Interviewer: The target is a DUF4262 domain-containing protein from Pseudonocardiaceae, with this sequence: MCRHCDHPDAREDHERFLREQIKDNGWVVVGIDGDRLYPPWAYTVGLTELGRPELVVTGMDAPQSVLLLNSVAAHFVHAEPSRPGEQVRLRDGPLIEFVELEQPSAHLFKAWEFYEHELRALQIVHADERGRWPWNPAFRGGRGGQPVLGMRAD

The starting minibinder has this sequence: YDFLKGLSPEKQIFALSGFFEPSLIRYFYAKTKKEKEKFLKKMEEKVKKAAKVIKKTKDKESKKDFENMKELVELLKKGEDEKAEEKLPFLPDR

In silico complex, binder last:
């Protein structure tokens, strides 16, 4: 994740950094800090070039988001991509379910700049410690905090 | 890696750790010895670069990140893949 690019005029250096990471590894993780209205989120850029949807996580801190996205992205590239609605068990991690984004351009700004209409995305939705999902009113004891950016598959 | 030169040593270590992690994960997904060697080589490159940078800082988190990368590479070079894999959370079942 390129959260360490803190130079004021680093926009062009940031894009070069992203392109070099994509060239070296096939994808890179971009993080967006949360604010008073929105929880943080992170997403991949580069999986589109490999014929895979980009991946998104919301409501998770940056270190864990990077690890989760890298782990699932590697699985998508080297094994089999998960389908919307599929639930996956992660070692030492949460249960996750994939949800297709309805409008990736609204959230994956850097990926949209690179891929435009080729862009497809799946959100990695994660359960809380009690196994509850964001669409359950009891998720995180009712505190919410994980926006779901599309509709669940059947 | 030349874009790293403008960053503090701590930020350079953080960036190198970020480049290292995907190579480590992909090593375990690789199906051939040749591909495993490719990712191990990428990891060694990051450790080698980090070794030059770590001398410029006393930051404890940076030193921990560097030592972790170094330990993982040493385990893989010894063929102790299972021990290295046990240090990775969040892996889906393969």
């Amino acid at each position: 994740m390129c959260r360490h690019c803190d130079h004021p005029d680093a926009r062009e250096d940031h894009e070069r950094f992203l392109r070099e990471q994509i060239k070296d590894n096939g994808w890179v993780v971009v993080g967006i800090d949360g604010d008073r209205l929105y929880p943080p989120w992170a997403y991949t850029v580069g999986l589109t070039e490999l014929g895979r949807p980009e991946l998104v996580v919301t409501g998770m801190d940056a270190p864990q988001s990077v690890l989760l996205l890298n782990s699932v992205a590697a699985h998508f590239v080297h094994a089999e991509p998960s389908r919307p609605g599929e639930q996956v068990r992660l070692r030492d991690g949460p249960l996750i379910e994939f949800v297709e984004l309805e409008q990736p351009s609204a959230h994956l700004f850097k990926a949209w700049e690179f891929y435009e209409h080729e862009l497809r995305a799946l959100q990695i939705v994660h359960a809380d410690e009690r196994g509850r999902w964001p669409w359950n009113p009891a998720f995180r004891g009712g505190r919410g905090g994980q926006p779901v950016l599309g509709m669940r598959a059947d | 890696y030349d874009f790293l030169k403008g960053l503090s040593p701590e930020k350079q270590i953080f960036a190198l750790s970020g480049f290292f992690e995907p190579s480590l994960i992909r090593y375990f997904y690789a199906k051939t010895k040749k591909e495993k060697e490719k990712f191990l080589k990428k990891m060694e490159e990051k450790v080698k670069k980090a070794a030059k940078v770590i001398k410029k800082t006393k930051d404890k988190e940076s030193k921990k990140d560097f030592e972790n990368m170094k330990e993982l590479v040493e385990l893989l070079k010894k063929g102790e893949d299972e021990k290295a894999e046990e240090k990775l959370p969040f892996l889906p079942d393969r």

Every structure and outcome here is computed, and none rests on a binding measurement.

What does L88D do in the first trial?

Designer: The predicted effect is strongly negative, so the starting sequence remains the working design. Binder Leu88 sits in a loop near the C-terminus, where its backbone hydrogen-bonds to target Arg91. With aspartate, the binder cannot be placed reliably on the target. A charge in place of a hydrophobic side chain may unsettle the loop.

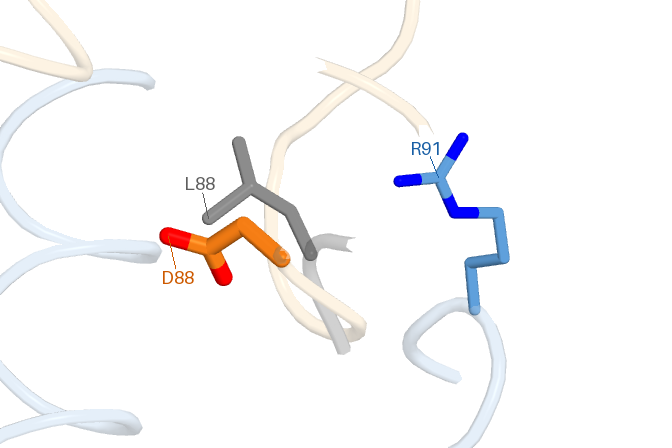
L88D is shown near target Arg91, with the old side chain gray, the new one orange and the target's residues blue. The close-ups each come from a single predicted structure, whose polar contacts are dashed; a bond that most other predictions lack is treated as absent in the text.

Interviewer: What about F3Y, in the binder's N-terminal loop?

Designer: It outperforms the start in silico and joins the working design. Phe3 rests against target Phe17 and Glu20, while Tyr3 lies against His14 and Phe17. Elsewhere, binder Leu4 reaches target Phe17, binder Pro22 meets target Asn70, and binder Lys42 hydrogen-bonds to the backbone of target Asp24. The added hydroxyl has no evident partner, so the gain may reflect a shift in seating.

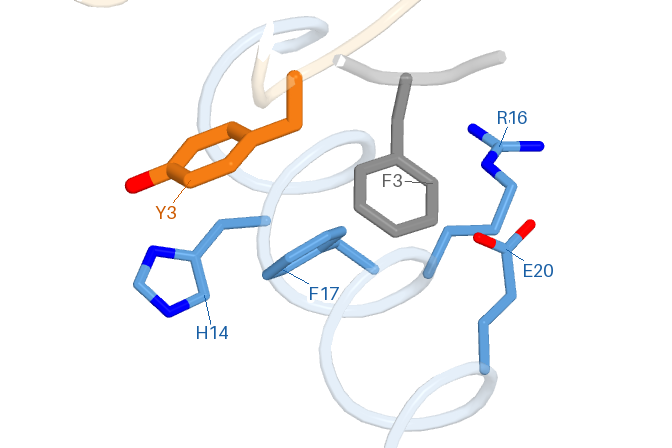
F3Y is shown with target His14, Arg16, Phe17 and Glu20.

Interviewer: How does L91Q fare in the C-terminal loop?

Designer: The modelled interface improves, and the mutation is carried forward. Gln91 keeps leucine's backbone-to-backbone hydrogen bond with target Arg91 and adds a hydrogen bond to target Ser71. An amide suits a serine hydroxyl, which plausibly explains the gain. Binder Pro89 also meets target Asp92, although binder Ile25 leaves target Ala74 and binder Lys46 loses its salt bridge to target Asp24.

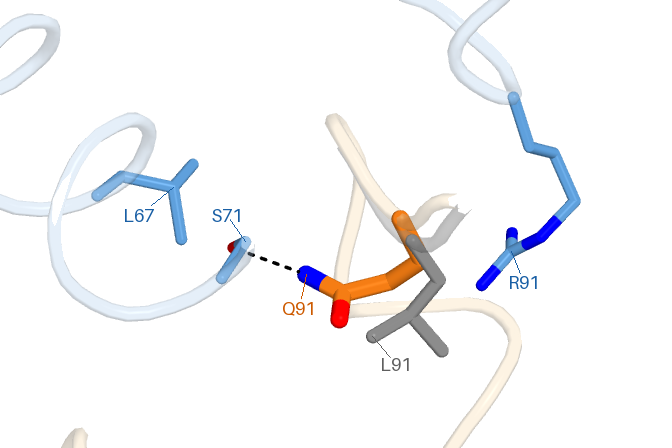
L91Q is shown with target Leu67, Ser71 and Arg91.

Interviewer: And L88D again, on this new background?

Designer: It is predicted to be strongly deleterious here too. Leu88 bonds through its backbone to target Arg91, whereas the aspartate variant has no trustworthy placement. There are no new contacts to interpret, but the repeat suggests that this side chain helps hold the loop in shape.

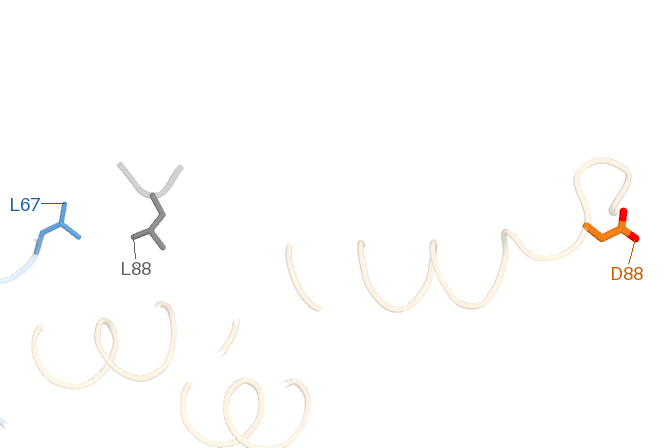
L88D is shown near target Leu67, with the variant laid onto the earlier design's pose.

Interviewer: What happens with E85G, in the binder's fourth helix?

Designer: The modelled interface deteriorates sharply, so Glu85 stays. The backbone hydrogen bond to target Arg91 survives, but binder Pro89, Phe90 and Pro92 lose touch with target Asp92, Gln64 and Ser71, respectively. Glycine's flexibility may loosen the helix leading into that loop. New contacts from binder Phe14 to target Ala62, Pro63 and Val66 do not compensate.

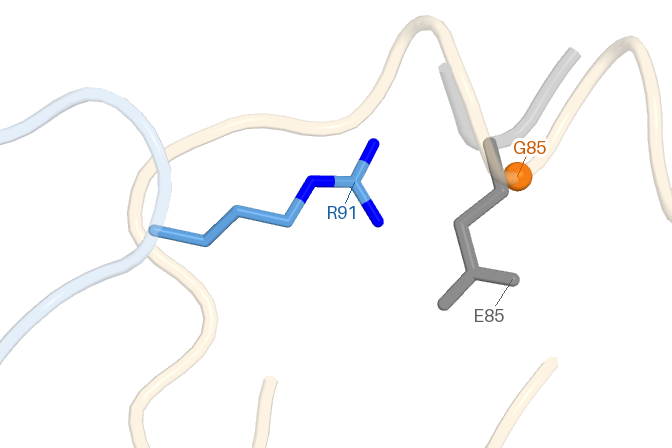
E85G is shown beside target Arg91.

Interviewer: What does F90N do in the loop that follows?

Designer: It underperforms in silico and is dropped. Phe90 spreads across target Gln64, Leu67, Leu68, Asp92, Gly93 and Pro94. Of that packing, asparagine retains only Leu68, though its backbone now pairs with target Asp92 as well as Arg91. A small polar side chain probably covers the target's leucines poorly, and gains elsewhere, including the restored salt bridge from binder Lys46 to target Asp24, fall short.

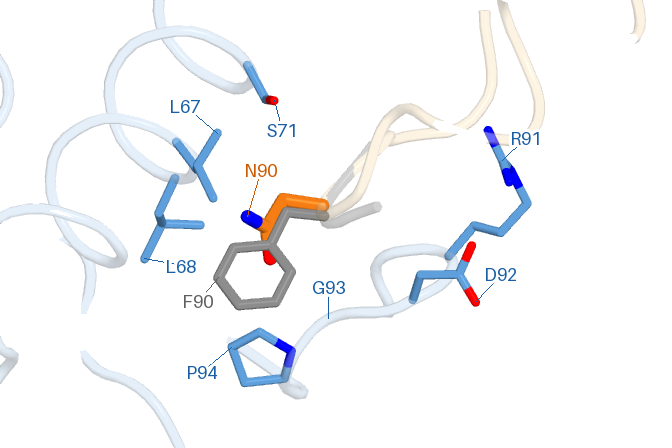
F90N is shown with target Leu67, Leu68, Ser71, Arg91, Asp92, Gly93 and Pro94.

Interviewer: How about an aromatic residue next door, with Q91Y?

Designer: The predicted effect is large and negative, and glutamine is retained. Tyr91 only grazes target Leu90 and Arg91, giving up both the hydrogen bond to target Ser71 and the backbone pairing with Arg91. Even the original leucine kept that pairing, so the bulky ring may stop the loop from lying along the target's strand.

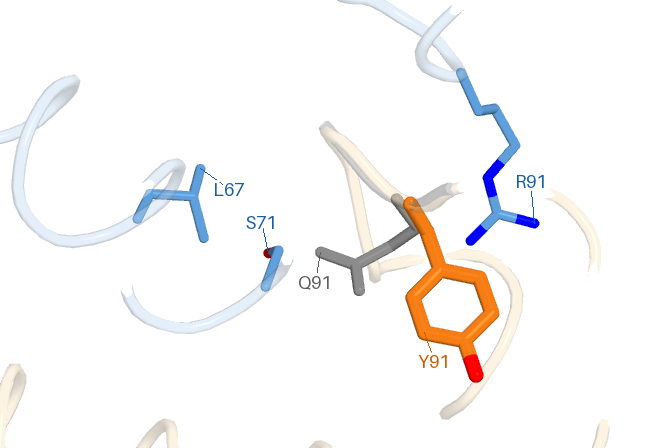
Q91Y is shown with target Leu67, Ser71 and Arg91.

Interviewer: What comes of P22N, in the binder's first helix?

Designer: It is predicted to be beneficial and enters the working design. Pro22 leans on target Asn25 and Asn70, while Asn22 hydrogen-bonds to the backbone of Asn25. Binder Phe14 gains contact with target Ala62, Pro63 and Val66, and binder Glu21 loses its hydrogen bond to target Asn70. The benefit could come from the new bond, from removing a proline from a helix, or from both.

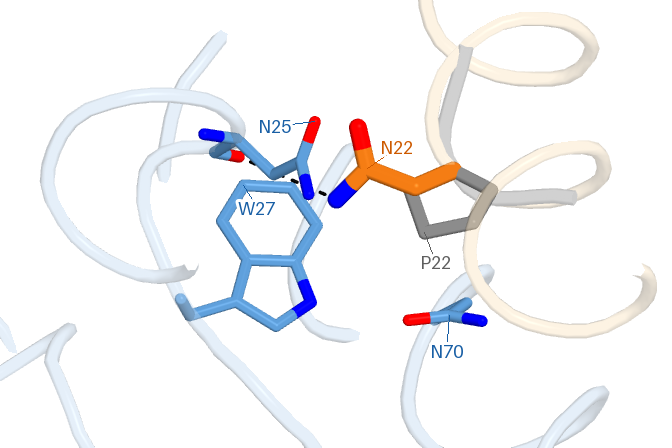
P22N is shown with target Asn25, Trp27 and Asn70.

Interviewer: And an acid in the C-terminal loop, with Q91D?

Designer: That underperforms the working design in silico by a wide margin and is discarded. Like tyrosine, aspartate loses the hydrogen bonds to target Ser71 and Arg91 and merely brushes Leu90 and Arg91. Binder Arg94 also ends up near target Arg91, bringing like charges together. Aspartate is charged, shorter than glutamine and lacks its amide donor, any of which may spoil the fit.

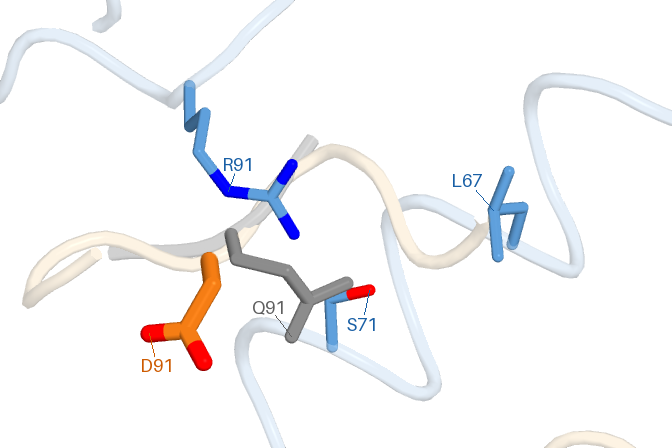
Q91D is shown with target Leu67, Ser71 and Arg91.

Interviewer: What does Y1E do at the binder's N-terminus?

Designer: It is predicted to be neutral, so Tyr1 stays. Tyrosine lies against target Asp13, whereas glutamate makes only glancing contact with target Glu20. Chain ends are often mobile, which may be why such different side chains serve about equally.

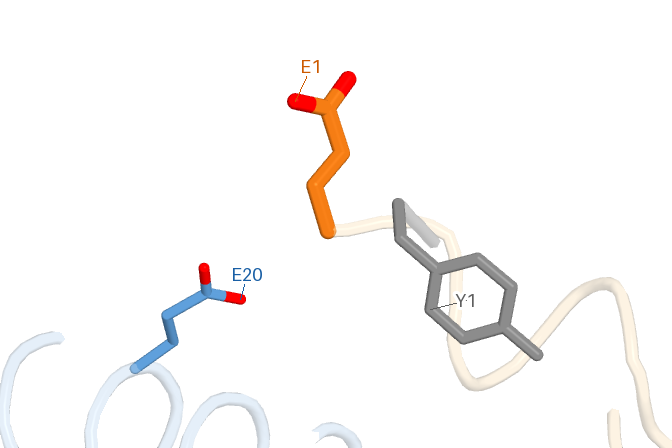
Y1E is shown near target Glu20, with the old binder laid onto the new pose.

Interviewer: How does K42R, in the second helix, turn out?

Designer: The modelled interface holds steady, and lysine is kept. Both residues hydrogen-bond to the backbone of target Asp24. A backbone carbonyl can accept a bond from either long, positive side chain, so arginine appears to add nothing.

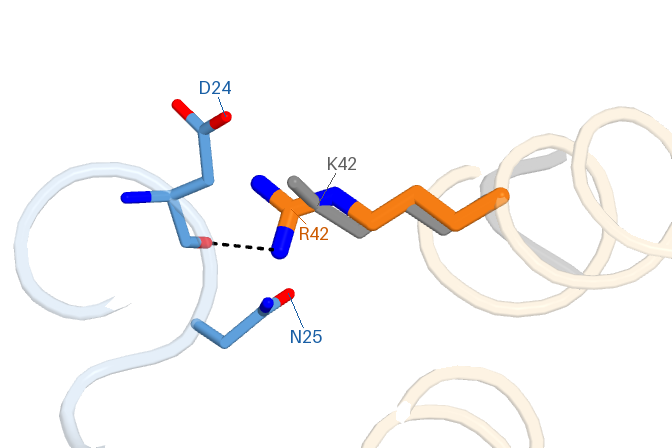
K42R is shown with target Asp24 and Asn25.

Interviewer: What about G18L, in the first helix?

Designer: A strongly deleterious effect is predicted, so Gly18 remains. Its backbone hydrogen-bonds to target Asn70, and leucine trades that for contact with target Val66. Binder Phe14 then loses target Ala62 and Val66, and binder Ile25 loses target Ala74. Glycine probably permits a close approach that a bulky side chain obstructs.

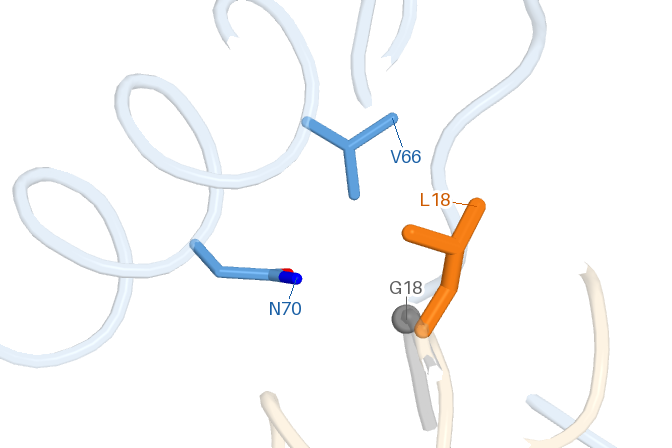
G18L is shown with target Val66 and Asn70.

Interviewer: What is the effect of D93E, near the C-terminus?

Designer: It performs about like the working design in silico and is not adopted. Either acid only skims target His75, so the extra length finds no new partner. Binder Ile25 loses contact with target Ala74 at no apparent cost.

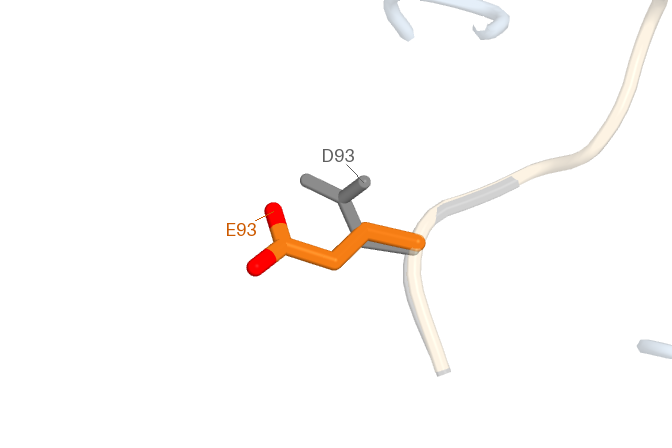
D93E is shown with no target residue close enough to be drawn.

Interviewer: And Y3F, which restores the starting residue?

Designer: The predicted effect is neutral, and Tyr3 stays. In the working design, tyrosine now touches target Cys2, Asp13, His14 and Phe17, and phenylalanine keeps all but Cys2. The ring seems sufficient on this background. The contacts do not settle why tyrosine was favored earlier.

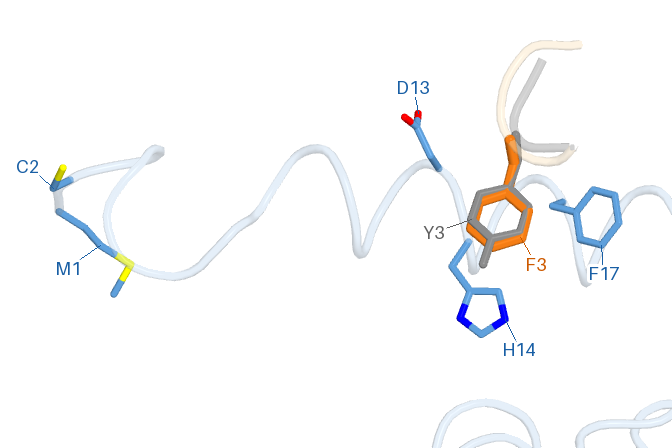
Y3F is shown with target Met1, Cys2, Asp13, His14 and Phe17.

Interviewer: What does removing a charge with D93N do?

Designer: The modelled interface is essentially unchanged, so Asp93 is kept. Asparagine has the same faint contact with target His75. Together with the glutamate trial, this suggests that the position is peripheral and its charge dispensable.

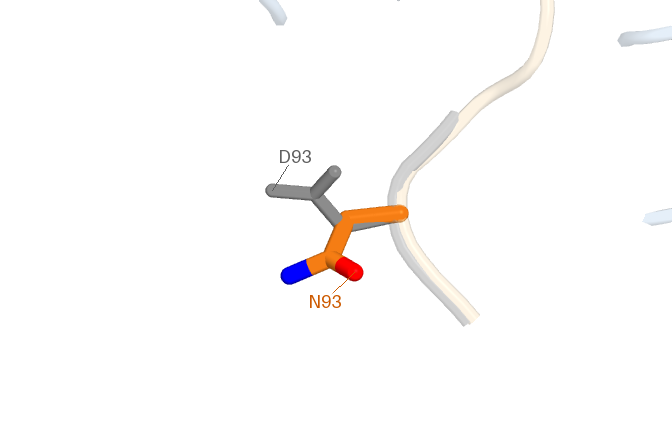
D93N is shown with no target residue within drawing distance.

Interviewer: How does L7F fare in the N-terminal loop?

Designer: It comes out about level in silico, and Leu7 remains. Neither residue makes persistent contact with the target, so the larger hydrophobic surface presumably has nothing there to cover.

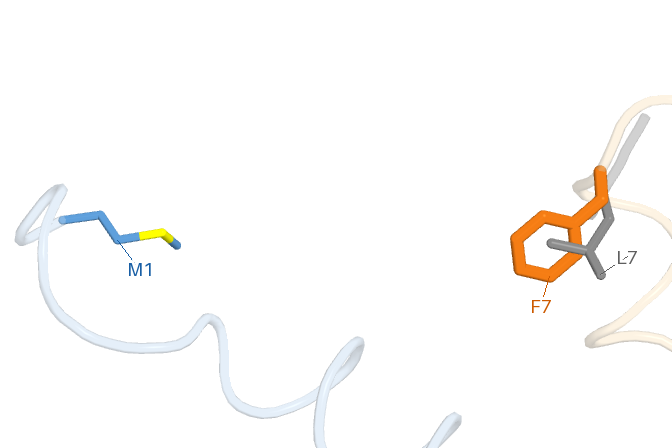
L7F is shown with target Met1.

Interviewer: What happens with F90L?

Designer: This mutation is predicted to be neutral, and the working design keeps Phe90. Leucine gives up packing against target Gln64, Asp92, Gly93 and Pro94, but holds Leu67, Leu68 and the backbone pairing with Arg91. Since asparagine lost Leu67 and underperformed on an earlier background, hydrophobic cover for the target's leucines seems to matter more than aromaticity.

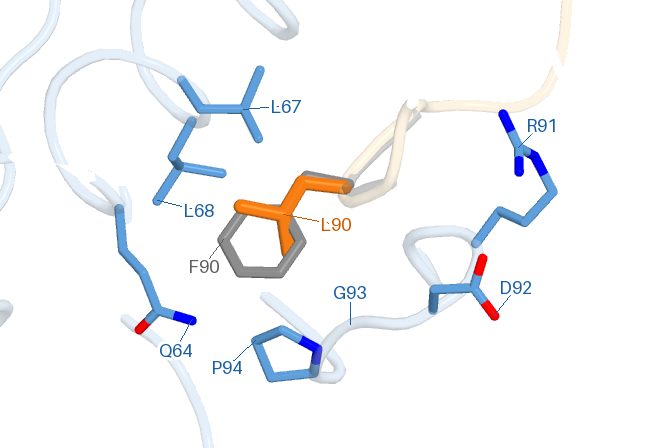
F90L is shown with target Gln64, Leu67, Leu68, Arg91, Asp92, Gly93 and Pro94.

Interviewer: And P89A, just before it in the loop?

Designer: Little change is predicted, so Pro89 stays. Proline sits against target Leu67, while alanine touches target Asp92, and binder Phe90 picks up target Met60. The loop apparently does not depend on proline's rigidity here.

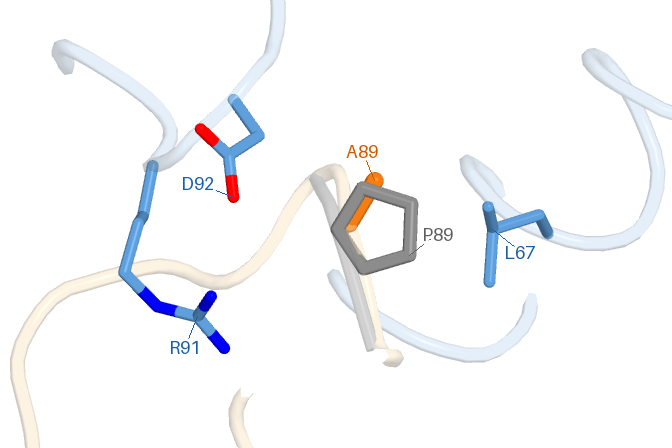
P89A is shown with target Leu67, Arg91 and Asp92.

Interviewer: Which design is best overall?

Designer: The one carrying F3Y/P22N/L91Q. It far outperforms the start in silico, and its interface is predicted with confidence. Its sequence is: YDYLKGLSPEKQIFALSGFFENSLIRYFYAKTKKEKEKFLKKMEEKVKKAAKVIKKTKDKESKKDFENMKELVELLKKGEDEKAEEKLPFQPDR

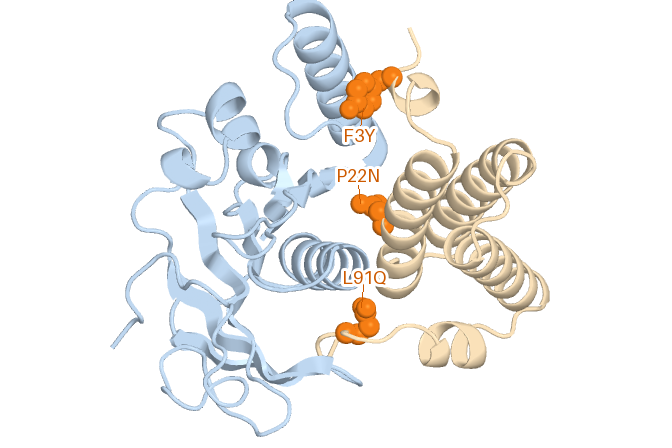
The whole final complex is shown with the target pale blue, the binder pale orange and the side chains that differ from the start as orange spheres.

Interviewer: What does this target want from a binder?

Designer: The predictions favor a C-terminal loop that pairs its backbone with target Arg91. Binder position 90 does best with a hydrophobic side chain, phenylalanine or leucine, over target Leu67 and Leu68. At binder position 91, glutamine is preferred, reaching target Ser71 while preserving the pairing. Binder Glu85 and Leu88 are worth keeping, probably as support for that loop.

Along the first helix, the predictions favor glycine at position 18, close to target Asn70, and asparagine at 22, bonding to the backbone of target Asn25. Binder Ile25, Arg26 and Tyr29 cover the target helix from Asn70 to His78, though no trial tests them. At binder position 3, either tyrosine or phenylalanine suits target Phe17 in the final design.

The substitutions tried at binder positions 1, 7, 42, 89 and 93 make little predicted difference. The ones to avoid are aspartate at 88, glycine at 85, leucine at 18, tyrosine or aspartate at 91 and, less severely, asparagine at 90.